# Side-chain changes at the interface of a nanobody and an NfeD-like domain

The target was an NfeD-like C-terminal domain-containing protein from Oscillatoriales.

Target sequence: MPQAIEFLGESGMFFSNDKPELFSEAIEGVVEETISSLQPGRVRCFGSYWPAQLYKVECQVTLIPEQTVCIVGRVGITLLVMPR

Starting nanobody, numbered sequentially along the chain: QVQLQESGGGLVQAGGSLRLSCAASGTISSNNSMGWYRQAPGKERELVATILTYDITSYADSVKGRFTISRDNAKNTVYLQMNSLKPEDTAVYYCAVSVRHGGSGGDYTIYWGQGTQVTVSS

Modelled complex:
Amino acid sequence: MPQAIEFLGESGMFFSNDKPELFSEAIEGVVEETISSLQPGRVRCFGSYWPAQLYKVECQVTLIPEQTVCIVGRVGITLLVMPR
Amino acid sequence: QVQLQESGGGLVQAGGSLRLSCAASGTISSNNSMGWYRQAPGKERELVATILTYDITSYADSVKGRFTISRDNAKNTVYLQMNSLKPEDTAVYYCAVSVRHGGSGGDYTIYWGQGTQVTVSS
């Protein structure tokens, strides 16, 4: 079972982790609030909304609402995302 | 209103090092995202390095392994340690900070510094 699906399925439980955890398989998300190189935003995945920020992106990027993204990990309750 | 004050630029020979500093004033929290950008003459401004929430860092491919971004949250200051400098690193370096207004769910504003010149001679 993908680690990302298991984590997101348990998101209603309060769990905090300050260390980034990368998923073994990225999952698809949809931008809800704009995410850019300096601006955290939000993504929608499996009917839930999550804070999100870019992960290890090497150039200026802006992800706008309704754009699809790769969810590659998490830190705390914040999802780490990359452009597709 | 946030104001950014950059320092540490100058002239350095190729292979040398510089450390840039950018102190932010005004209403800013330790969770604000900060970064360094640069612009060489006749070129578009490009991202150099960012430090986001939870101290997640990202670097332009051209500077990975040579530059390190860090921050001192108590001083609202971001640093760029630049090692192994090359003439291609010659540019005006700008500090930026992203600030959310209106609390959770509010809009972000990007504040920019005035820039500091870095010149790397061969």

All structures and effects on binding described here came from computational prediction, not from laboratory measurement.

## CDR2 and the surface around target Leu38

With Ile56Pro, recognition of the target was predicted to deteriorate sharply from that of the starting design. The binder's Ile56, in CDR2, had rested against target Pro20 and Tyr55, whereas the variant could not be placed with confidence. Proline restricts the backbone and lacks an amide hydrogen, so it may have distorted CDR2 as well as removing a branched hydrophobic contact.

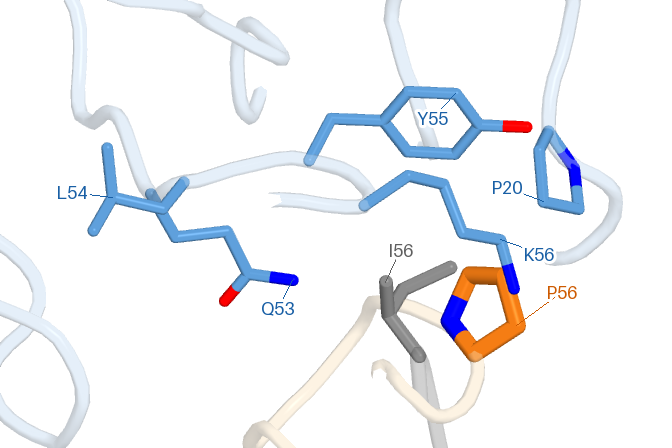
Ile56Pro laid onto the earlier design's pose near target Pro20, Tyr55 and Lys56, with the old side chain gray, the new one orange and target residues blue. Dashes in these pictures mark polar contacts in a single prediction; some don't hold up in repeat predictions, and the text doesn't count them.

In the Thr53Gln + Ile110Leu design, predicted recognition was essentially intact. Position 53 of CDR2 lost its side-chain hydrogen bond to target Gln53 but kept the one made by its backbone. In CDR3, leucine lay against target Leu38 as the similarly hydrophobic isoleucine had, and the binder's Arg100 gained a salt bridge to target Glu33. The pair seemed tolerated, although a gain could have masked a loss. Neither edit was retained.

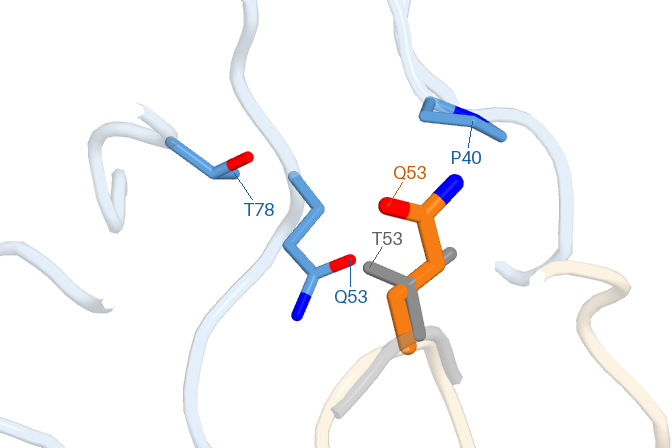
Thr53Gln beside target Pro40, Gln53 and Thr78.

Computed binding strength for Ser33Met + Ser98Ala was far lower than for the best design so far. Both serines, in the binder's CDR1 and CDR3 respectively, had touched target Leu38, and Ser98 had also hydrogen-bonded to its backbone. No reliable complex emerged. Methionine may have crowded the site, and alanine could not supply the hydroxyl, but the two effects could not be separated.

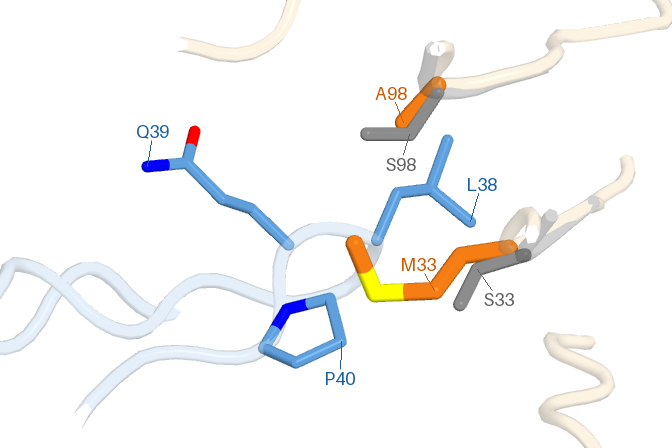
Ser33Met + Ser98Ala laid onto the earlier design's pose near target Leu38, Gln39 and Pro40.

For Gly35Gln, predicted affinity showed a steep decline. The CDR1 glycine had only grazed target Leu38, and glutamine made fuller contact with it. However, the binder's Ser33 and Thr50 lost that leucine, Thr50 and Ser58 formed hydrogen bonds with target Ser37, and binder Thr57 lost its backbone hydrogen bond to target Lys56. The space above the glycine was probably needed to seat the target loop.

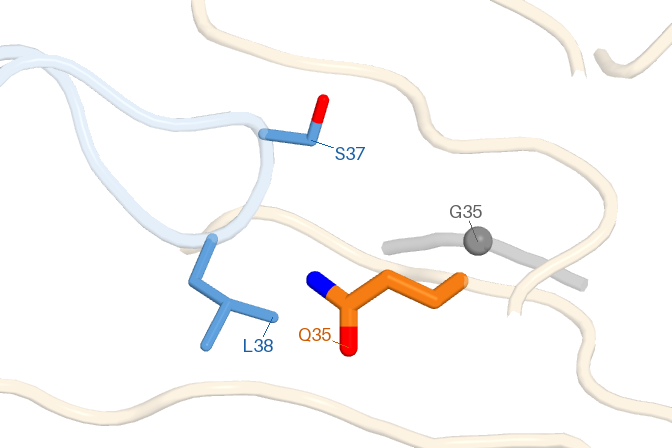
Gly35Gln next to target Ser37 and Leu38.

## Contacts of CDR3 and CDR2

Under Tyr108Arg, the modelled interface became neither appreciably stronger nor weaker. Arginine lay along target Gln39 and Pro40, as the CDR3 tyrosine had. An aromatic ring therefore seemed dispensable when another long side chain with a polar end covered the same loop. The edit was not carried forward.

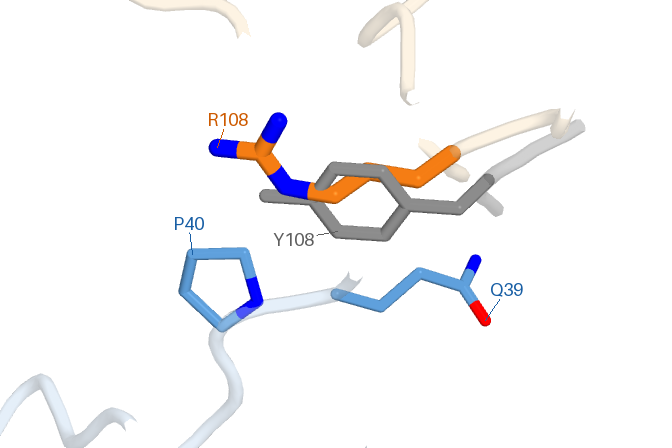
Tyr108Arg alongside target Gln39 and Pro40.

When Ile56Asp was made, predicted recognition deteriorated severely. The binder's contacts with target Pro20 and Tyr55 gave way to a complex too uncertain to interpret. A short, charged side chain is costly to bury against such rings. Together with the proline result, this suggested that the site depended on the hydrophobic bulk and shape of isoleucine.

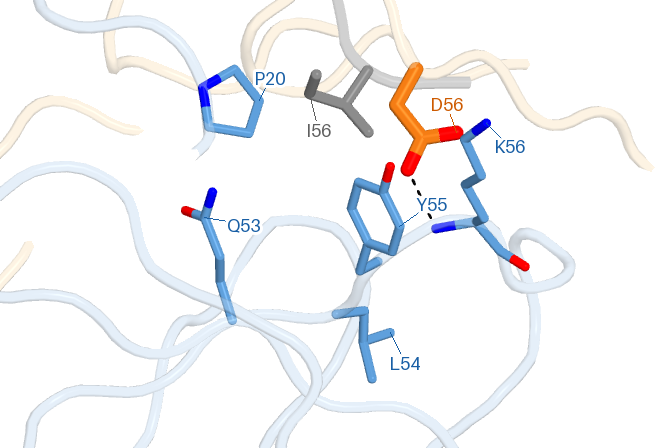
Ile56Asp near target Pro20, Tyr55 and Lys56.

In the Thr53Tyr + Tyr59Leu design, recognition was predicted to be poorer. The new CDR2 tyrosine reached target Pro40 and preserved the backbone hydrogen bond to target Gln53, though the side-chain bond disappeared. Binder position 59 remained only marginally in touch with target Glu58, while binder Asp61 came into contact with that like-charged residue. Repulsion may have contributed, but neither edit could be singled out.

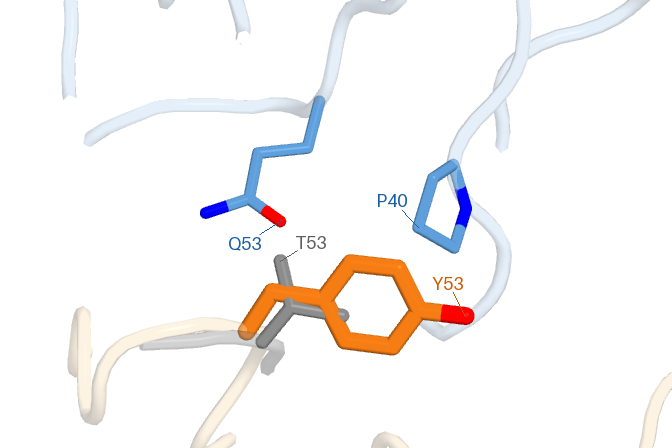
Thr53Tyr with target Pro40 and Gln53.

Predicted binding for Leu52Tyr + Tyr108Ser fell far below that of the best design so far. The binder's Leu52 had spanned target Leu38 and Gln53, and its Tyr108 had covered target Gln39 and Pro40. The variant had no dependable binding orientation. Added bulk in CDR2, lost reach in CDR3, or both could have been responsible.

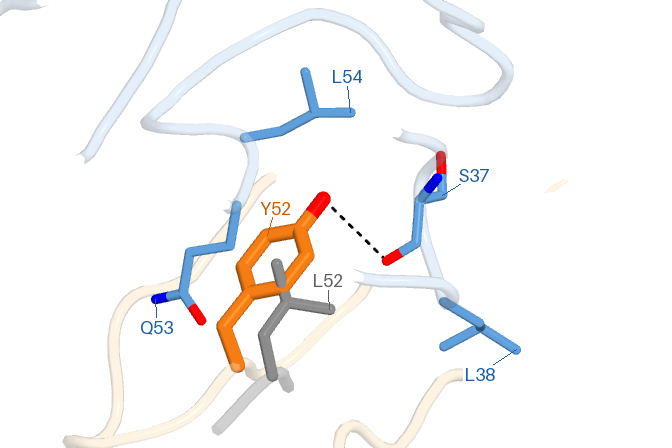
Leu52Tyr among target Ser37, Leu38, Gln53 and Leu54.

For Ser98Lys + Tyr108Glu, the expected change in affinity was a large decline. The complex was not confidently resolved, so only the old CDR3 contacts could inform an explanation. Lysine replaced a small residue hydrogen-bonded to the backbone of target Leu38, while glutamate brought negative charge to the position facing target Gln39 and Pro40. Either could have disrupted the fit against this loop.

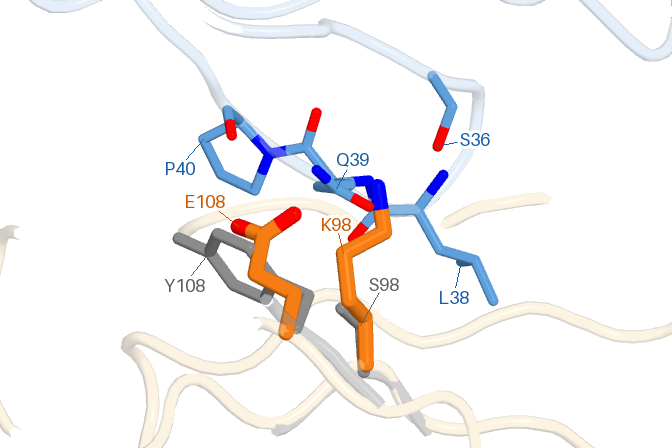
Ser98Lys + Tyr108Glu laid onto the earlier design's pose near target Leu38, Gln39 and Pro40.

Under Tyr108Leu, the predicted interface became much weaker. Leucine still met target Gln39 but no longer reached Pro40, and a new hydrogen bond from binder Arg100 to the backbone of that proline evidently did not compensate. Since arginine had been tolerated here, length and a polar tip appeared to matter more than hydrophobicity.

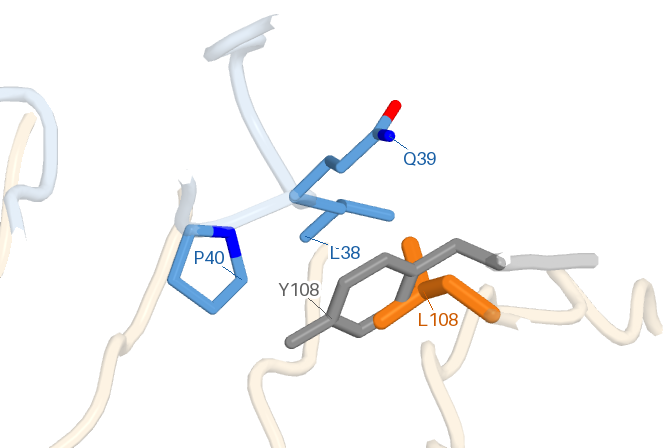
Tyr108Leu near target Leu38, Gln39 and Pro40.

## Positions facing the target loop from Ser37 to Pro40

With Gly35Arg, recognition was predicted to deteriorate greatly. Where the binder's glycine had scarcely met target Leu38, arginine yielded no credible complex. Glutamine had also fared badly here, which pointed to a lack of room beside the target leucine.

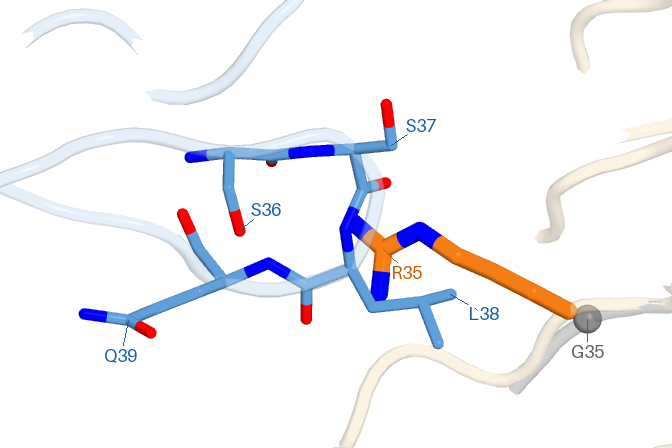
Gly35Arg laid onto the earlier design's pose near target Ser37, Leu38 and Gln39.

In the Leu52Asn + Tyr108Leu design, modelled recognition was much poorer, and the binder's placement was uncertain. Asparagine put a polar amide where leucine had met target Leu38 and Gln53, plausibly weakening a hydrophobic contact. However, Tyr108Leu had already been strongly unfavorable alone, so the result said little about asparagine itself.

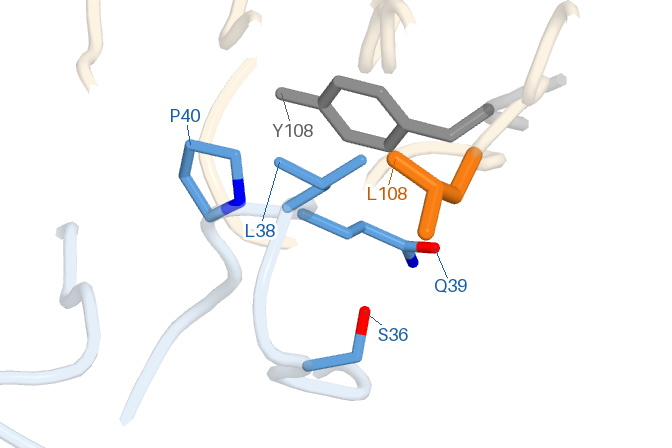
Tyr108Leu with target Ser36, Leu38, Gln39 and Pro40.

Computed binding strength for Leu52Tyr alone was far lower than for the best design so far. Tyrosine kept the contact with target Gln53 but exchanged Leu38 for Ser37, hydrogen-bonding to the serine's backbone. Binder Thr50 also lost target Leu38, framework Leu47 lost target Cys59, and binder Thr57 lost its backbone bond to target Lys56. The larger ring apparently shifted the interface, and this edit could by itself have accounted for much of the decline seen with Leu52Tyr + Tyr108Ser.

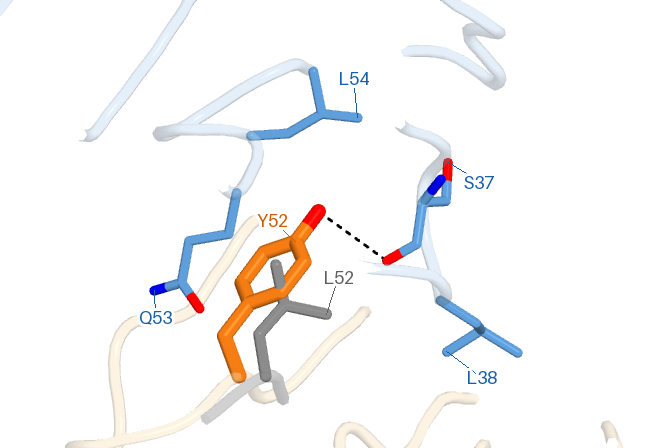
Leu52Tyr beside target Ser37, Leu38 and Gln53.

## The surfaces near target Glu33 and Glu58

For Tyr59Trp + Tyr108Lys, predicted affinity showed an improvement, and this became the best design so far. In CDR3, lysine kept the contact with target Gln39, formed a salt bridge with Glu33 on a target strand, and hydrogen-bonded to the backbone of target Thr34 and Pro40. The CDR2 tryptophan only brushed target Val57 and Glu58.

Elsewhere, binder Ser98 engaged target Gln39 and binder Tyr54 reached target Gly76. Binder Tyr37 and Thr50 lost target Leu38, and binder Ser58 no longer lay against target Lys56, though it kept its hydrogen bond. A flexible chain ending in an ammonium group suited the acid and backbone carbonyls near position 108, making lysine an attractive explanation, but the edits were not tested separately.

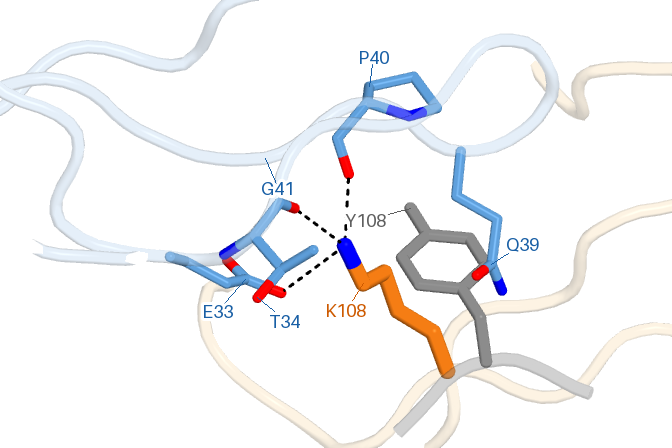
Tyr108Lys among target Glu33, Thr34, Gln39 and Pro40.

Under Ser58Trp, added to that design, the modelled interface became much weaker. The CDR2 serine had hydrogen-bonded to the backbone of target Lys56, and its replacement left no trustworthy arrangement of the two proteins. A bulky indole probably could not fit where a small hydroxyl had approached the target's main chain.

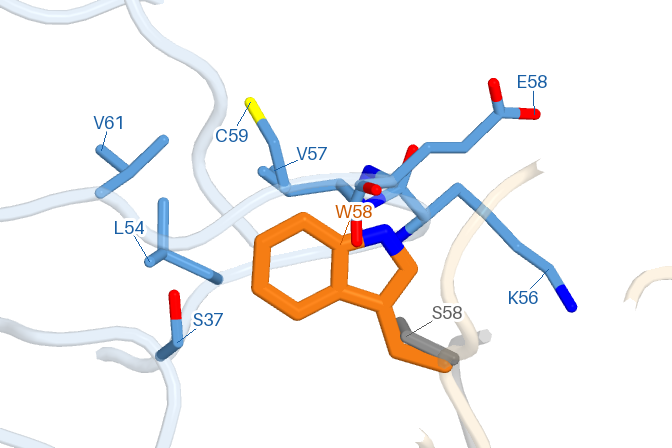
Ser58Trp laid onto the earlier design's pose near target Lys56, Val57, Glu58 and Cys59.

When Trp59Phe was made instead, predicted recognition improved, and the edit was carried forward with Lys108. Phenylalanine barely reached target Glu58, so its own contacts did not explain the gain. Around it, framework Tyr37 gained a hydrogen bond to target Gln60, binder Ser58 again lay against target Lys56, and framework Lys64 against target Glu58. The smaller ring may have let its neighbors settle more closely.

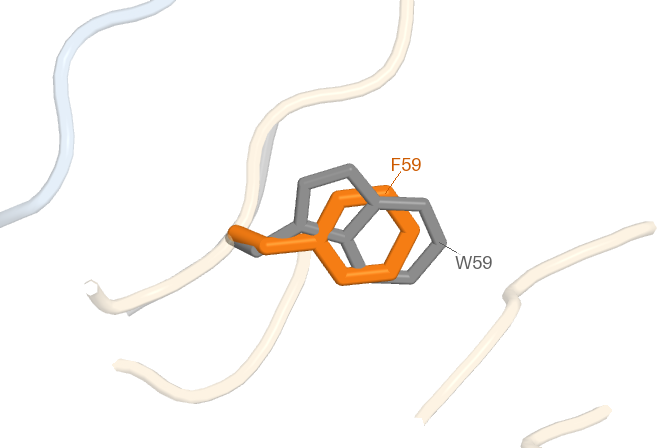
Trp59Phe, with no target residue near enough to be drawn.

In the Leu52Met + Thr53Ser design, predicted recognition was poorer than in the best design so far, and both edits were discarded. Serine preserved threonine's hydrogen bonding to target Gln53, but methionine, like tyrosine before it, traded target Leu38 for Ser37. Binder Thr57 again lost its backbone bond to target Lys56, and binder Tyr54 left target Gly76. Framework Tyr37 returned to target Leu38, while binder Glu46 and Leu47 took over its bonding to target Gln60. The recurring shift suggested a poorer fit at position 52, although serine's contribution was not isolated.

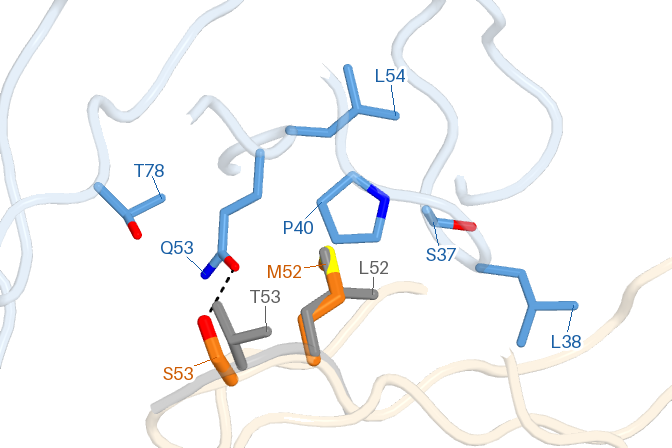
Leu52Met + Thr53Ser near target Ser37, Leu38 and Gln53.

## Requirements of the target surface

The best design overall carried Tyr59Phe + Tyr108Lys. It was predicted to bind better than the starting nanobody, with a confidently modelled interface.

Final sequence: QVQLQESGGGLVQAGGSLRLSCAASGTISSNNSMGWYRQAPGKERELVATILTYDITSFADSVKGRFTISRDNAKNTVYLQMNSLKPEDTAVYYCAVSVRHGGSGGDKTIYWGQGTQVTVSS

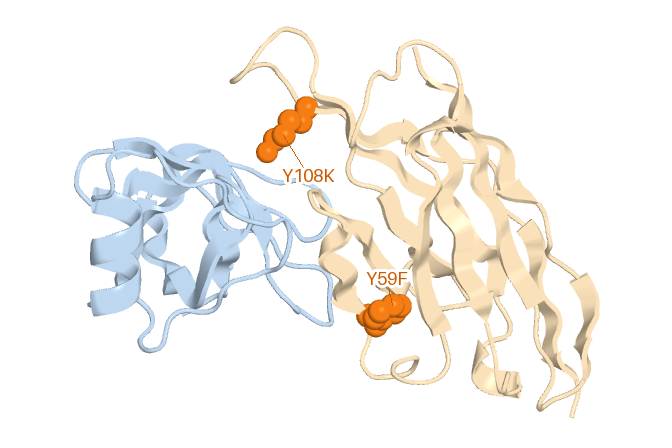
The whole final complex, with the target pale blue, the binder pale orange and the side chains that differ from the start shown as orange spheres.

The predictions favored a close fit around target Leu38, with hydrophobic contacts from binder Leu52 and Ile110, small serines at 33 and 98, and room left by Gly35. Along CDR2, they favored Ile56 against target Pro20 and Tyr55, together with hydrogen bonds from binder Thr53 to target Gln53 and from binder Thr57 and Ser58 to target Lys56. At binder position 108, a long side chain with a polar end was preferred, and the best design used lysine to reach target Glu33 and the nearby backbone. At the periphery, phenylalanine was favored over tryptophan at binder position 59.

The predictions argued against large side chains at binder positions 35 and 58, tyrosine at 52, proline or aspartate at 56, and leucine at 108. They also suggested that new contacts were of little value when the fit around target Leu38 and the backbone bond from binder Thr57 were disturbed together.